# Designing a minibinder for a DUF4912 protein from Ammonifex

The target is a DUF4912 domain-containing protein from Ammonifex, and the sequence used here may be just one domain of it.

Target sequence: MGESRLAGGYGDNVLVLLSREPSVLFAYWELSPATQLVIVGKKWGLRLWSRRGAHLTLLREVFPSFFCGDWYFTELEAGASYRCELGWWENSFFVPLLVSDWTETPPVPVPWRPPLPEELPEVRLLVEAELEVGVGYFSWISPLKKE

The binder is a helical miniprotein of 75 residues.

Starting design: DIYEQIKGLSPEELIEFIRILKRLADKYKAPEEIRRHLEELEELVEEGRIGEEERETLAEEMERIVREIEEILRQ

Here is the predicted structure of the unmutated complex.
């Protein structure tokens, strides 16, 4: 579940990481007044982790200005697993407050391609004409020849 | 000023703040007296109306606890 939790009374704490494109994740957060008070005046932000099997890698750190906001993580690997944390640094020690679900970027889709020349009616007609009468091209369709 | 900000929290927000502090205290092994104090403050807020005098005392105690937890985190 990569969506926000239900409200716990006054204000919600939300940190979600959503898959948008093979190389992009969208992070969204809202901090309740209580959570804002925990981190106000501190160095706070987001950390993005990737996972390959049992191996975790810290890829990004972001230091936003707003307690409710969003961020696009770009130039990510397709078909990979990611998770975001939100918290603050006490000196050099990161104290997590919110953690997103693990989210996978989609694989690079196989783009729809135009039919191969032999699959198009124009090319199929040309091939069929060659078989029936020897050699011939159906010139009104020329695009089936690679340009 | 954290004291003033604590005073400005609604009862629901104050309960949430106390619960955040309890989780931090547990995770980072704060002294038992701090954890017990947070429990007592949580109960106080849950049980009733908190007047202005109780609110000021609560904010003072909460601020002190916050600073103690910060000190623990820095060690």
């Amino acid at each position: 579940m990569g969506e926000s939790r239900l409200a716990g009374g006054y204000g919600d704490n939300v940190l979600v990481l959503l898959s948008r494109e093979p190389s992009v994740l969208f992070a969204y957060w809202e901090l309740s007044p209580a959570t804002q008070l925990v981190i106000v005046g501190k160095k706070w932000g987001l950390r993005l982790w990737s996972r390959r099997g049992a191996h975790l890698t810290l890829l990004r750190e972001v230091f936003p200005s707003f307690f409710c906001g969003d961020w696009y993580f770009t130039e990510l690997e397709a078909g990979a697993s990611y998770r975001c944390e939100l918290g603050w640094w006490e000196n050099s020690f990161f104290v997590p407050l919110l953690v997103s679900d693990w989210t996978e970027t989609p694989p690079v889709p196989v783009p729809w391609r135009p039919p191969l020349p032999e699959e198009l009616p124009e090319v199929r007609l040309l091939v069929e004409a060659e078989l029936e009468v020897g050699v011939g091209y159906f010139s009104w369709i020329s695009p089936l020849k690679k340009e | 000023d954290i004291y003033e900000q604590i005073k400005g929290l609604s009862p629901e927000e104050l309960i949430e703040f106390i619960r955040i502090l309890k989780r931090l205290a547990d995770k980072y092994k704060a002294p038992e007296e701090i954890r017990r104090h947070l429990e007592e403050l949580e109960e106080l807020v849950e049980e009733g109306r908190i007047g202005e005098e109780e609110r000021e005392t609560l904010a003072e105690e909460m601020e002190r606890i916050v600073r103690e937890i910060e000190e623990i985190l820095r060690q």

The site includes a short target helix bearing Pro33, Ala34, Thr35, Leu37 and Val38. It extends to the strand residues Trp88, Glu90 and Phe93 through Leu97, and to polar loop residues such as Asn13, Ser32 and Lys42.

Every structure and change in binding described here is computed, with nothing measured in the lab. Each round mutates the current lead, which at first is the starting design.

## Round 1

In the binder's second helix, Glu16 hydrogen-bonds to target Asn13 and Ser32 and touches Ala34, while Ile20 rests on target Ala34, Thr35 and Val38. What do E16R and I20R do?

Prediction: The modelled interaction gets much weaker, and the lead is unchanged. No reliable binding arrangement emerges. Arginine probably cannot replace glutamate as a hydrogen-bond acceptor, and at position 20 it brings charge onto a largely nonpolar patch.

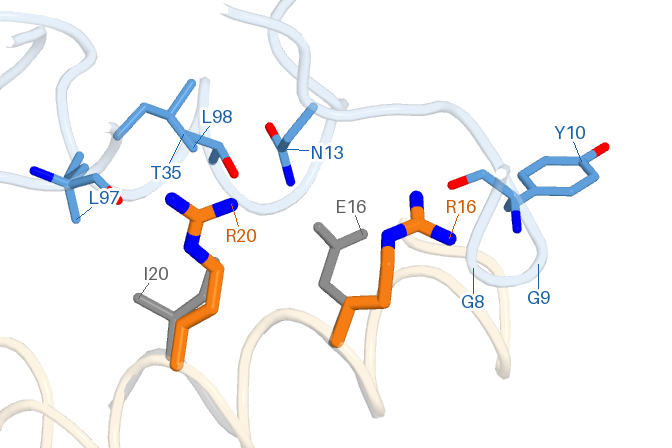
E16R and I20R overlaid on the lead's pose near target Tyr10, Asn13 and Thr35, with old side chains gray, new ones orange and target residues blue. Here and below, any dashes link polar atoms that lie close in one sampled model; the text follows the consensus of the predictions, so the two can differ.

## Round 2

Gln5, in the binder's first helix, lies against target Leu37, and Ile20 covers target Ala34, Thr35 and Val38. How does Q5E with I20V fare?

Prediction: This variant is far inferior by the score and is dropped. Its placement is uncertain. Valine is one carbon shorter and may leave a gap, while glutamate puts a charge beside leucine. Either could be responsible.

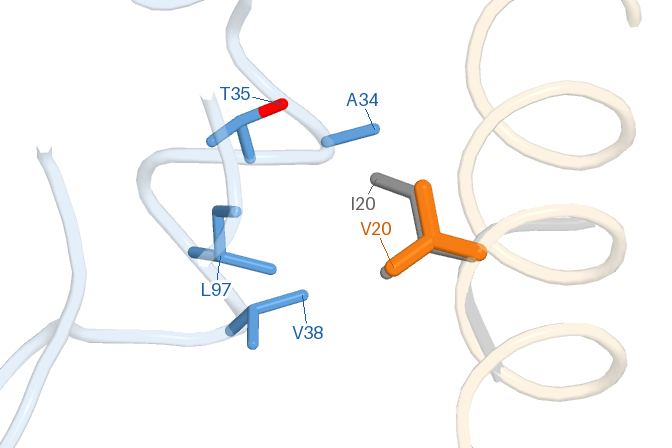
I20V overlaid on the lead's pose, with target Ala34, Thr35 and Val38.

## Round 3

Next to Glu16 and its hydrogen bonds, binder Phe17 spans target Ala34, Leu37 and Val38. What follows from E16S and F17L?

Prediction: The modelled interaction weakens sharply, so neither mutation is kept. The binder finds no convincing position. Serine may be too short to reach target Asn13 and Ser32, and leucine offers less surface than an aromatic ring.

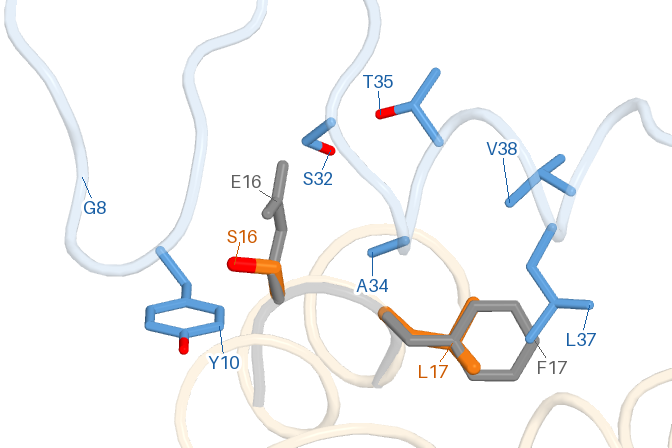
E16S and F17L overlaid on the lead's pose, with target Ser32, Ala34 and Leu37.

## Round 4

Binder Gln5 contacts target Leu37, and Glu13, early in the second helix, contacts target Pro33. What happens with Q5M and E13K?

Prediction: The lead stays, because the pair scores far below it. No dependable complex is modelled. Methionine would seem a natural partner for leucine, and Glu13 has no salt bridge to lose, so the old contacts do not explain the drop.

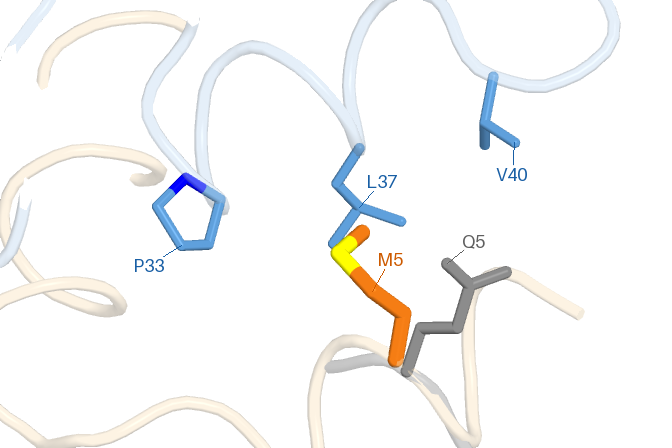
Q5M overlaid on the lead's pose, with target Pro33, Leu37 and Val40.

## Round 5

Lys27, in the binder's second helix, grazes target Pro96. Glu70, in the fourth, forms a salt bridge with target Lys42. How do K27F and E70D compare with the lead?

Prediction: They are much inferior by the score and are discarded. The pose is unresolved. Aspartate keeps the charge but has less reach, which may strain the salt bridge. The bulky phenylalanine could also contribute.

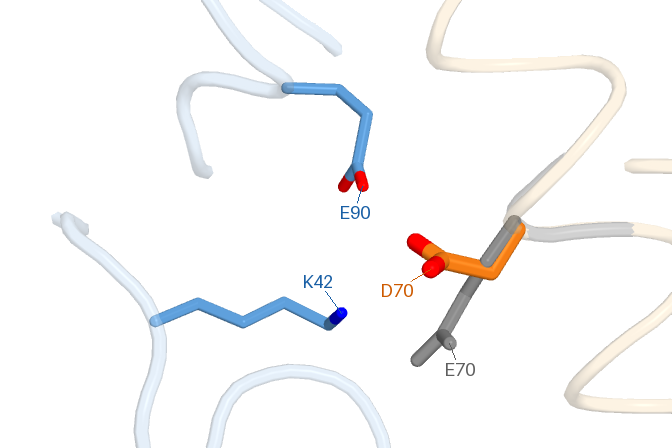
E70D overlaid on the lead's pose, with target Lys42 and Glu90.

## Round 6

Binder Glu16 bonds to target Asn13 and Ser32, one helical turn from where Ile20 meets target Val38. What is the effect of E16K and I20R?

Prediction: The modelled interaction is far weaker, and the lead holds. As in round 1, no trustworthy pose appears. Lysine cannot accept hydrogen bonds either, though the shared I20R could account for both results.

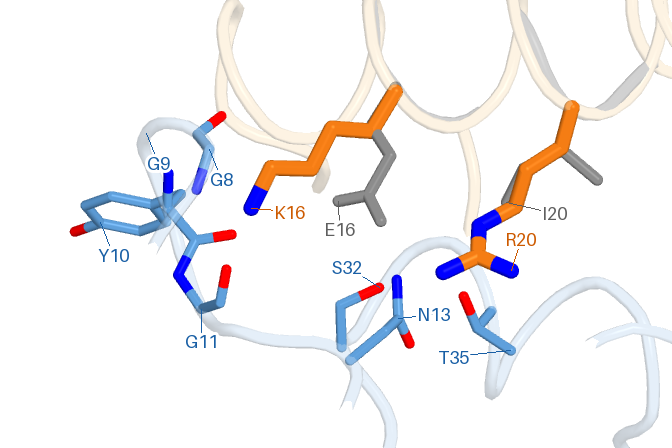
I20R and E16K overlaid on the lead's pose, with target Asn13, Ser32 and Thr35.

## Round 7

Binder Glu13 touches target Pro33, while Arg74, near the binder's C-terminus, packs against target Glu90 and forms a salt bridge with it. What comes of E13F and R74H?

Prediction: By the score, the variant falls far behind and is set aside. Its docking is uncertain. Histidine is shorter than arginine and mostly neutral, so it probably gives up the salt bridge. The effect of phenylalanine cannot be separated from that.

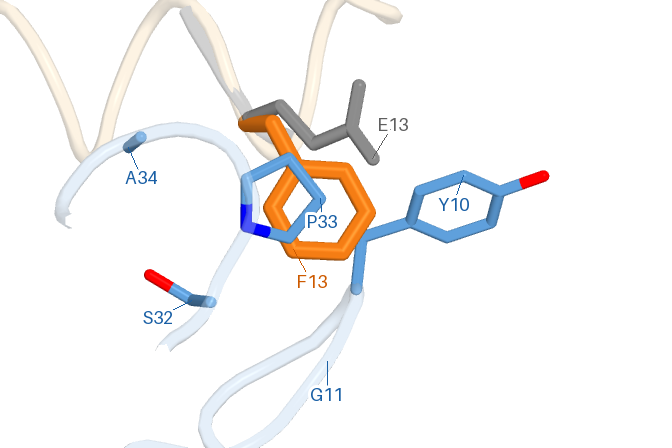
E13F overlaid on the lead's pose, with target Ser32, Pro33 and Ala34.

## Round 8

Binder Gln5 leans on target Leu37, and Ser10, in the loop after the first helix, has no lasting target contact. Where do Q5L and S10N leave the design?

Prediction: The modelled interaction gets much weaker, and both are rejected. No clear interface remains to inspect. Serine just before a helix often caps it, so S10N might disturb the binder's own shape, but this is conjecture.

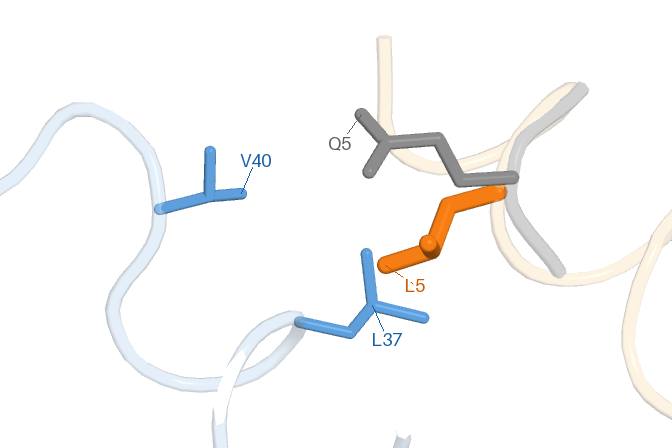
Q5L overlaid on the lead's pose, with target Leu37 and Val40.

## Round 9

At the start of the binder's second helix, Glu12 makes no consistent target contact and Glu13 meets target Pro33. What do E12K and E13Q bring?

Prediction: The result is greatly inferior by the score, leaving the lead in place. The binder is not placed with confidence. Negative charges tend to stabilize the N-terminal end of a helix, and losing both may matter more than the contact with proline.

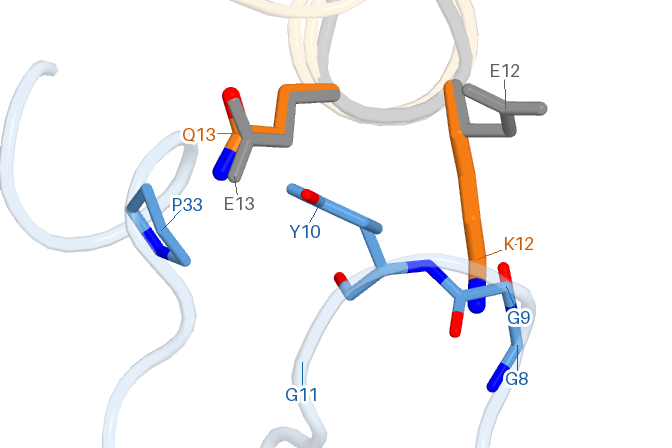
E12K and E13Q overlaid on the lead's pose, with target Tyr10, Gly11 and Pro33.

## Round 10

Binder Phe17 and Ile20 together cover target Ala34, Thr35, Leu37 and Val38. How does the interface respond to F17L and I20L?

Prediction: The modelled interaction weakens greatly, and the lead is retained. Leu17 still touches target Ala34 and Leu37 but misses Val38, while Leu20 keeps only Val38. Binder Ile2 also loses its packing against target Leu37. Both replacements are hydrophobic, which suggests that this patch needs particular shapes as well as nonpolar surface.

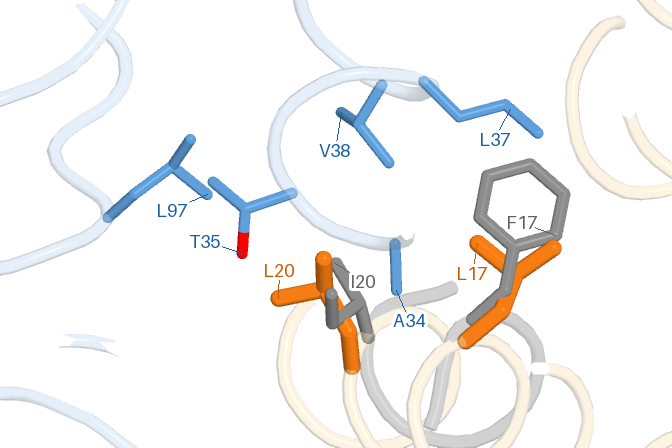
I20L and F17L, with target Ala34, Thr35, Leu37 and Val38.

## Round 11

Binder Gln5 sits against target Leu37, and Lys27 only brushes target Pro96. What results from Q5R and K27I?

Prediction: This pair scores far worse and is not carried forward. It yields no reliable pose, and the old contacts offer little explanation. Acidic, basic and nonpolar replacements for Gln5 have all lost ground, though each came with a second mutation.

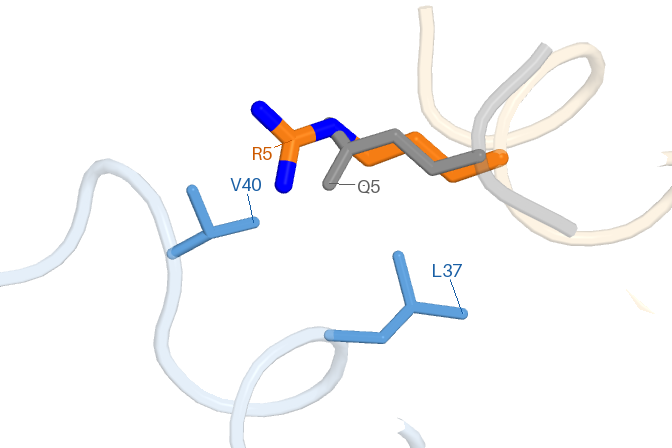
Q5R, with target Leu37 and Val40.

## Round 12

Ile6, in the binder's first helix, just reaches target Leu37, which Phe17 contacts along with Ala34 and Val38. What happens with I6W and F17L?

Prediction: A much weaker modelled interaction leaves the lead unchanged. The arrangement of the complex is uncertain. Tryptophan may crowd the binder's own helices, and F17L probably thins the packing, as seen in round 10.

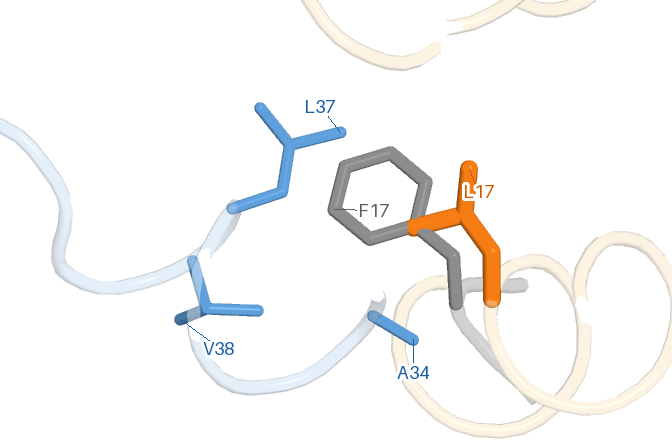
F17L overlaid on the lead's pose, with target Ala34, Leu37 and Val38.

## Round 13

Binder Ile20 lies on the target helix, and Leu73, in the binder's fourth helix, contacts target Trp88, Glu90 and Val95. How do I20W and L73G perform?

Prediction: They are far inferior by the score, and neither is adopted. No credible pose is found. Tryptophan may be too large for the space isoleucine fills, while glycine removes the side chain covering the target strands and tends to destabilize helices.

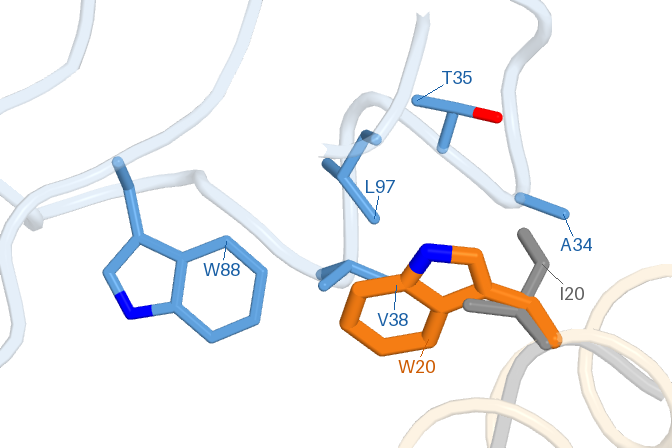
I20W overlaid on the lead's pose, with target Thr35, Val38 and Trp88.

## Round 14

Binder Glu16 hydrogen-bonds to target Asn13 and Ser32, and Arg74 pairs with target Glu90. What is expected of E16K with R74H?

Prediction: The modelled interaction gets far weaker, so the lead stands. The binder has no well-defined position. These mutations probably remove polar anchors from two separate parts of the interface.

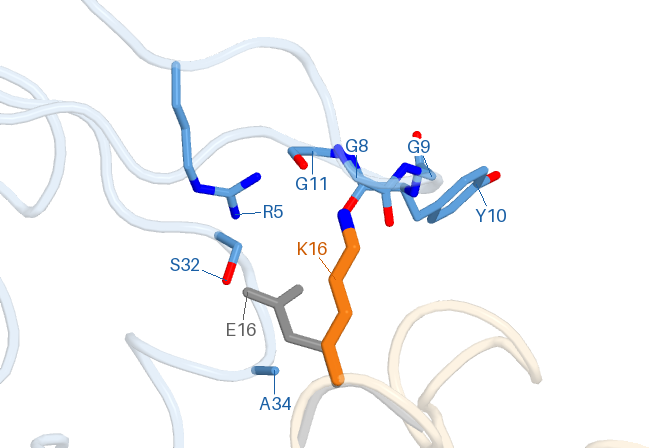
E16K overlaid on the lead's pose, with target Arg5, Ser32 and Ala34.

## Round 15

Binder Glu12 has no stable target partner, whereas Ile20 touches target Ala34, Thr35 and Val38. What do E12I and I20V do together?

Prediction: The variant is much inferior by the score and is dropped. Again the pose is unreliable. I20V has now lost alongside two different mutations, which hints that even one carbon matters here, although it is never tested alone.

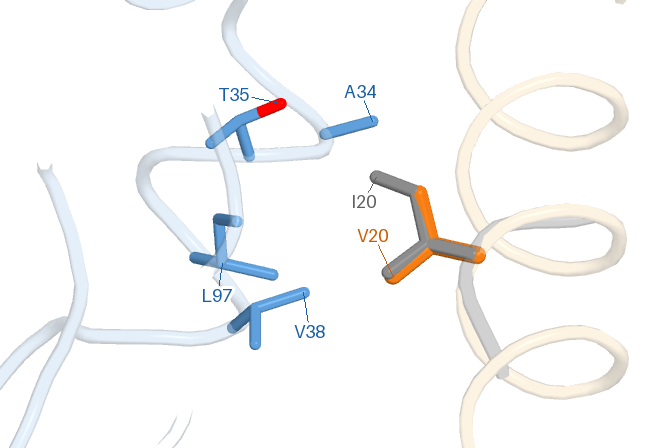
I20V overlaid on the lead's pose, with target Ala34, Val38 and Leu97.

## Round 16

Ile2, in the binder's first helix, rests against target Leu37, and Lys27 lightly touches target Pro96. What follows from I2M and K27Q?

Prediction: The modelled interaction gets stronger, and the variant becomes the current lead with both mutations. Met2 only skims Leu37, and Gln27 has no persistent target contact, so the contacts do not explain the gain. Methionine and glutamine both suit helices and might help the binder hold its shape, but neither can be credited alone.

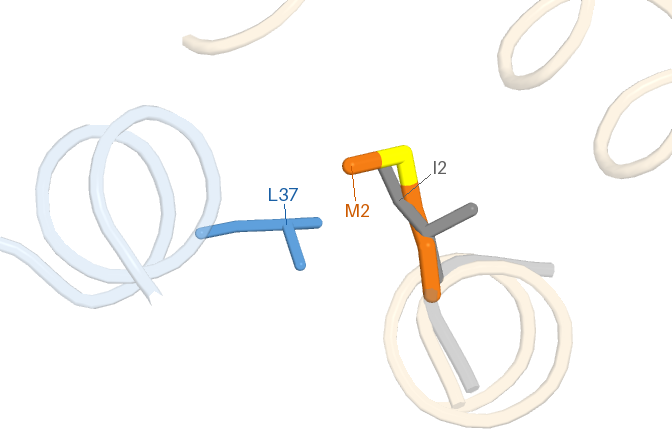
I2M, with target Leu37.

## Round 17

In the current lead, Glu12 packs against target Tyr10, and Glu16 still bonds to target Asn13 and Ser32 and touches Ala34. How do E12Y and E16V fare?

Prediction: The score puts them far below the lead, which is kept. No convincing complex forms in the model. Valine's side chain cannot make hydrogen bonds, so this fits the idea that position 16 needs an acceptor with enough reach. Tyrosine's part is unknown.

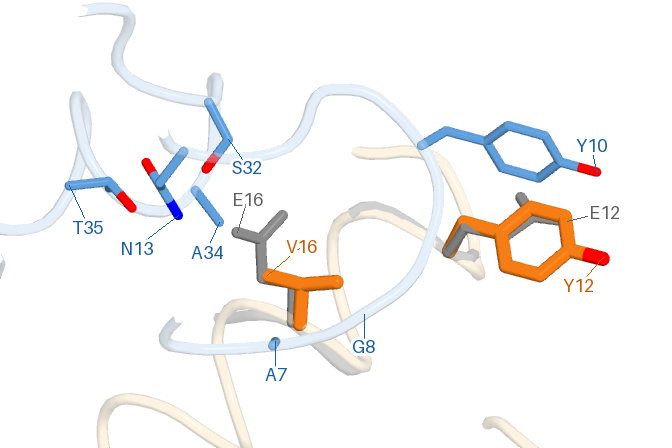
E16V and E12Y overlaid on the lead's pose, with target Tyr10, Asn13 and Ser32.

## Round 18

Leu9, in the binder's first loop, grazes target Pro33 and Leu37, while Ile20 covers target Ala34, Thr35 and Val38. What is the effect of L9F and I20A?

Prediction: The modelled interaction weakens severely, and the pair is discarded. The placement is doubtful. Alanine probably leaves a hollow over the target helix, and phenylalanine may fit the loop poorly.

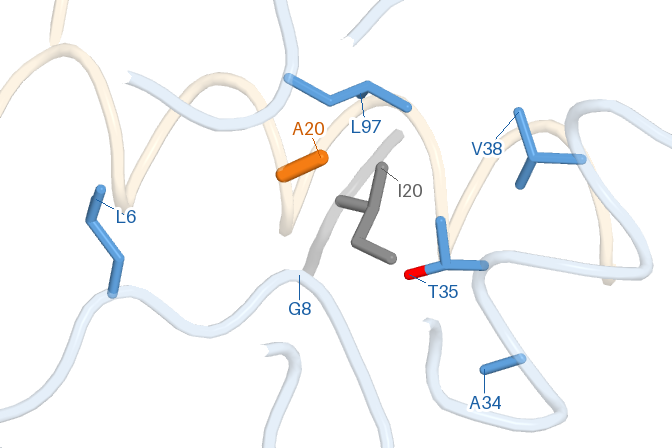
I20A, with target Ala34, Thr35, Val38 and Leu97.

## Round 19

Arg23, in the binder's second helix, brushes target Leu6 and Ala7. Val66, in the fourth, makes no regular target contact. What comes of R23N and V66K?

Prediction: The variant is superior by the score and takes over as lead. Asn23 has no steady target partner, but Lys66 packs against target Val38 and hydrogen-bonds to its backbone. Lysine's length probably lets it reach a carbonyl near the end of the target helix. The gain comes even though Lys66, and now binder Arg74, lie close to the like-charged target Lys42. The new bond is a plausible cause, but R23N may also contribute.

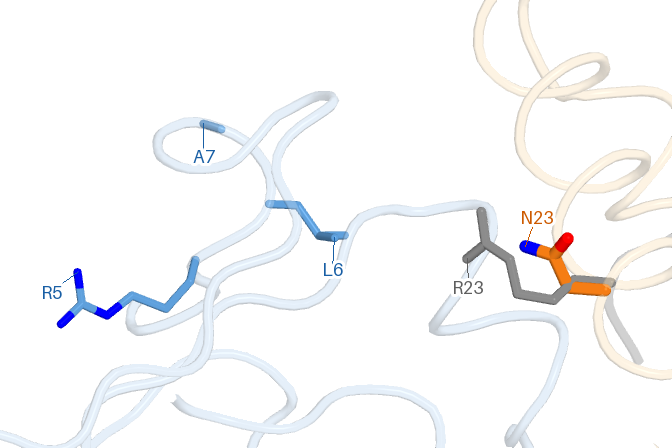
R23N, with target Arg5, Leu6 and Ala7.

## The final design and what the target wants

The best design overall is that of round 19, carrying I2M, R23N, K27Q and V66K. It is far superior to the start by the score, and its interface is predicted with confidence.

Final design: DMYEQIKGLSPEELIEFIRILKNLADQYKAPEEIRRHLEELEELVEEGRIGEEERETLAEEMERIKREIEEILRQ

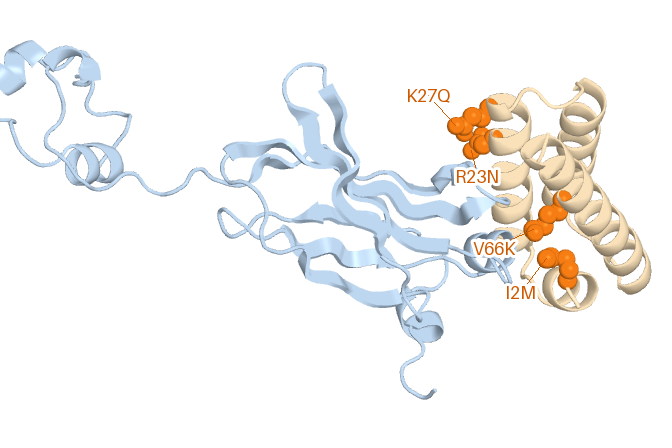
The whole final complex, with the target pale blue, the binder pale orange and side chains that differ from the start as orange spheres.

The predictions favor closely fitted nonpolar side chains over the target helix: aromatic Phe17 and branched Ile20 in the binder, with Met2, Gln5, Ile6 and Leu9 gathered around target Leu37. On the target strands, the final model places hydrophobic binder residues, with Leu24 on Trp88, Tyr28 on Phe93 and Val95, and Leu73 on Trp88, Glu90 and Val95. Positions 24 and 28 are never varied.

Around this core, the predictions favor long polar side chains. Binder Glu16 bonds to target Asn13 and Ser32, Glu70 pairs with target Lys42, Arg74 pairs with target Glu90, and Lys66 reaches the backbone of target Val38.

The changes predicted to be best avoided are shrinking Phe17, altering the size, shape or charge of Ile20, stripping away Leu73, replacing Gln5 or Glu13, and shortening or reversing the charged anchors. Since every mutation comes paired with another, these lessons about single positions remain inferences. Both predicted gains come from changes at the margins of the interface that leave its center intact.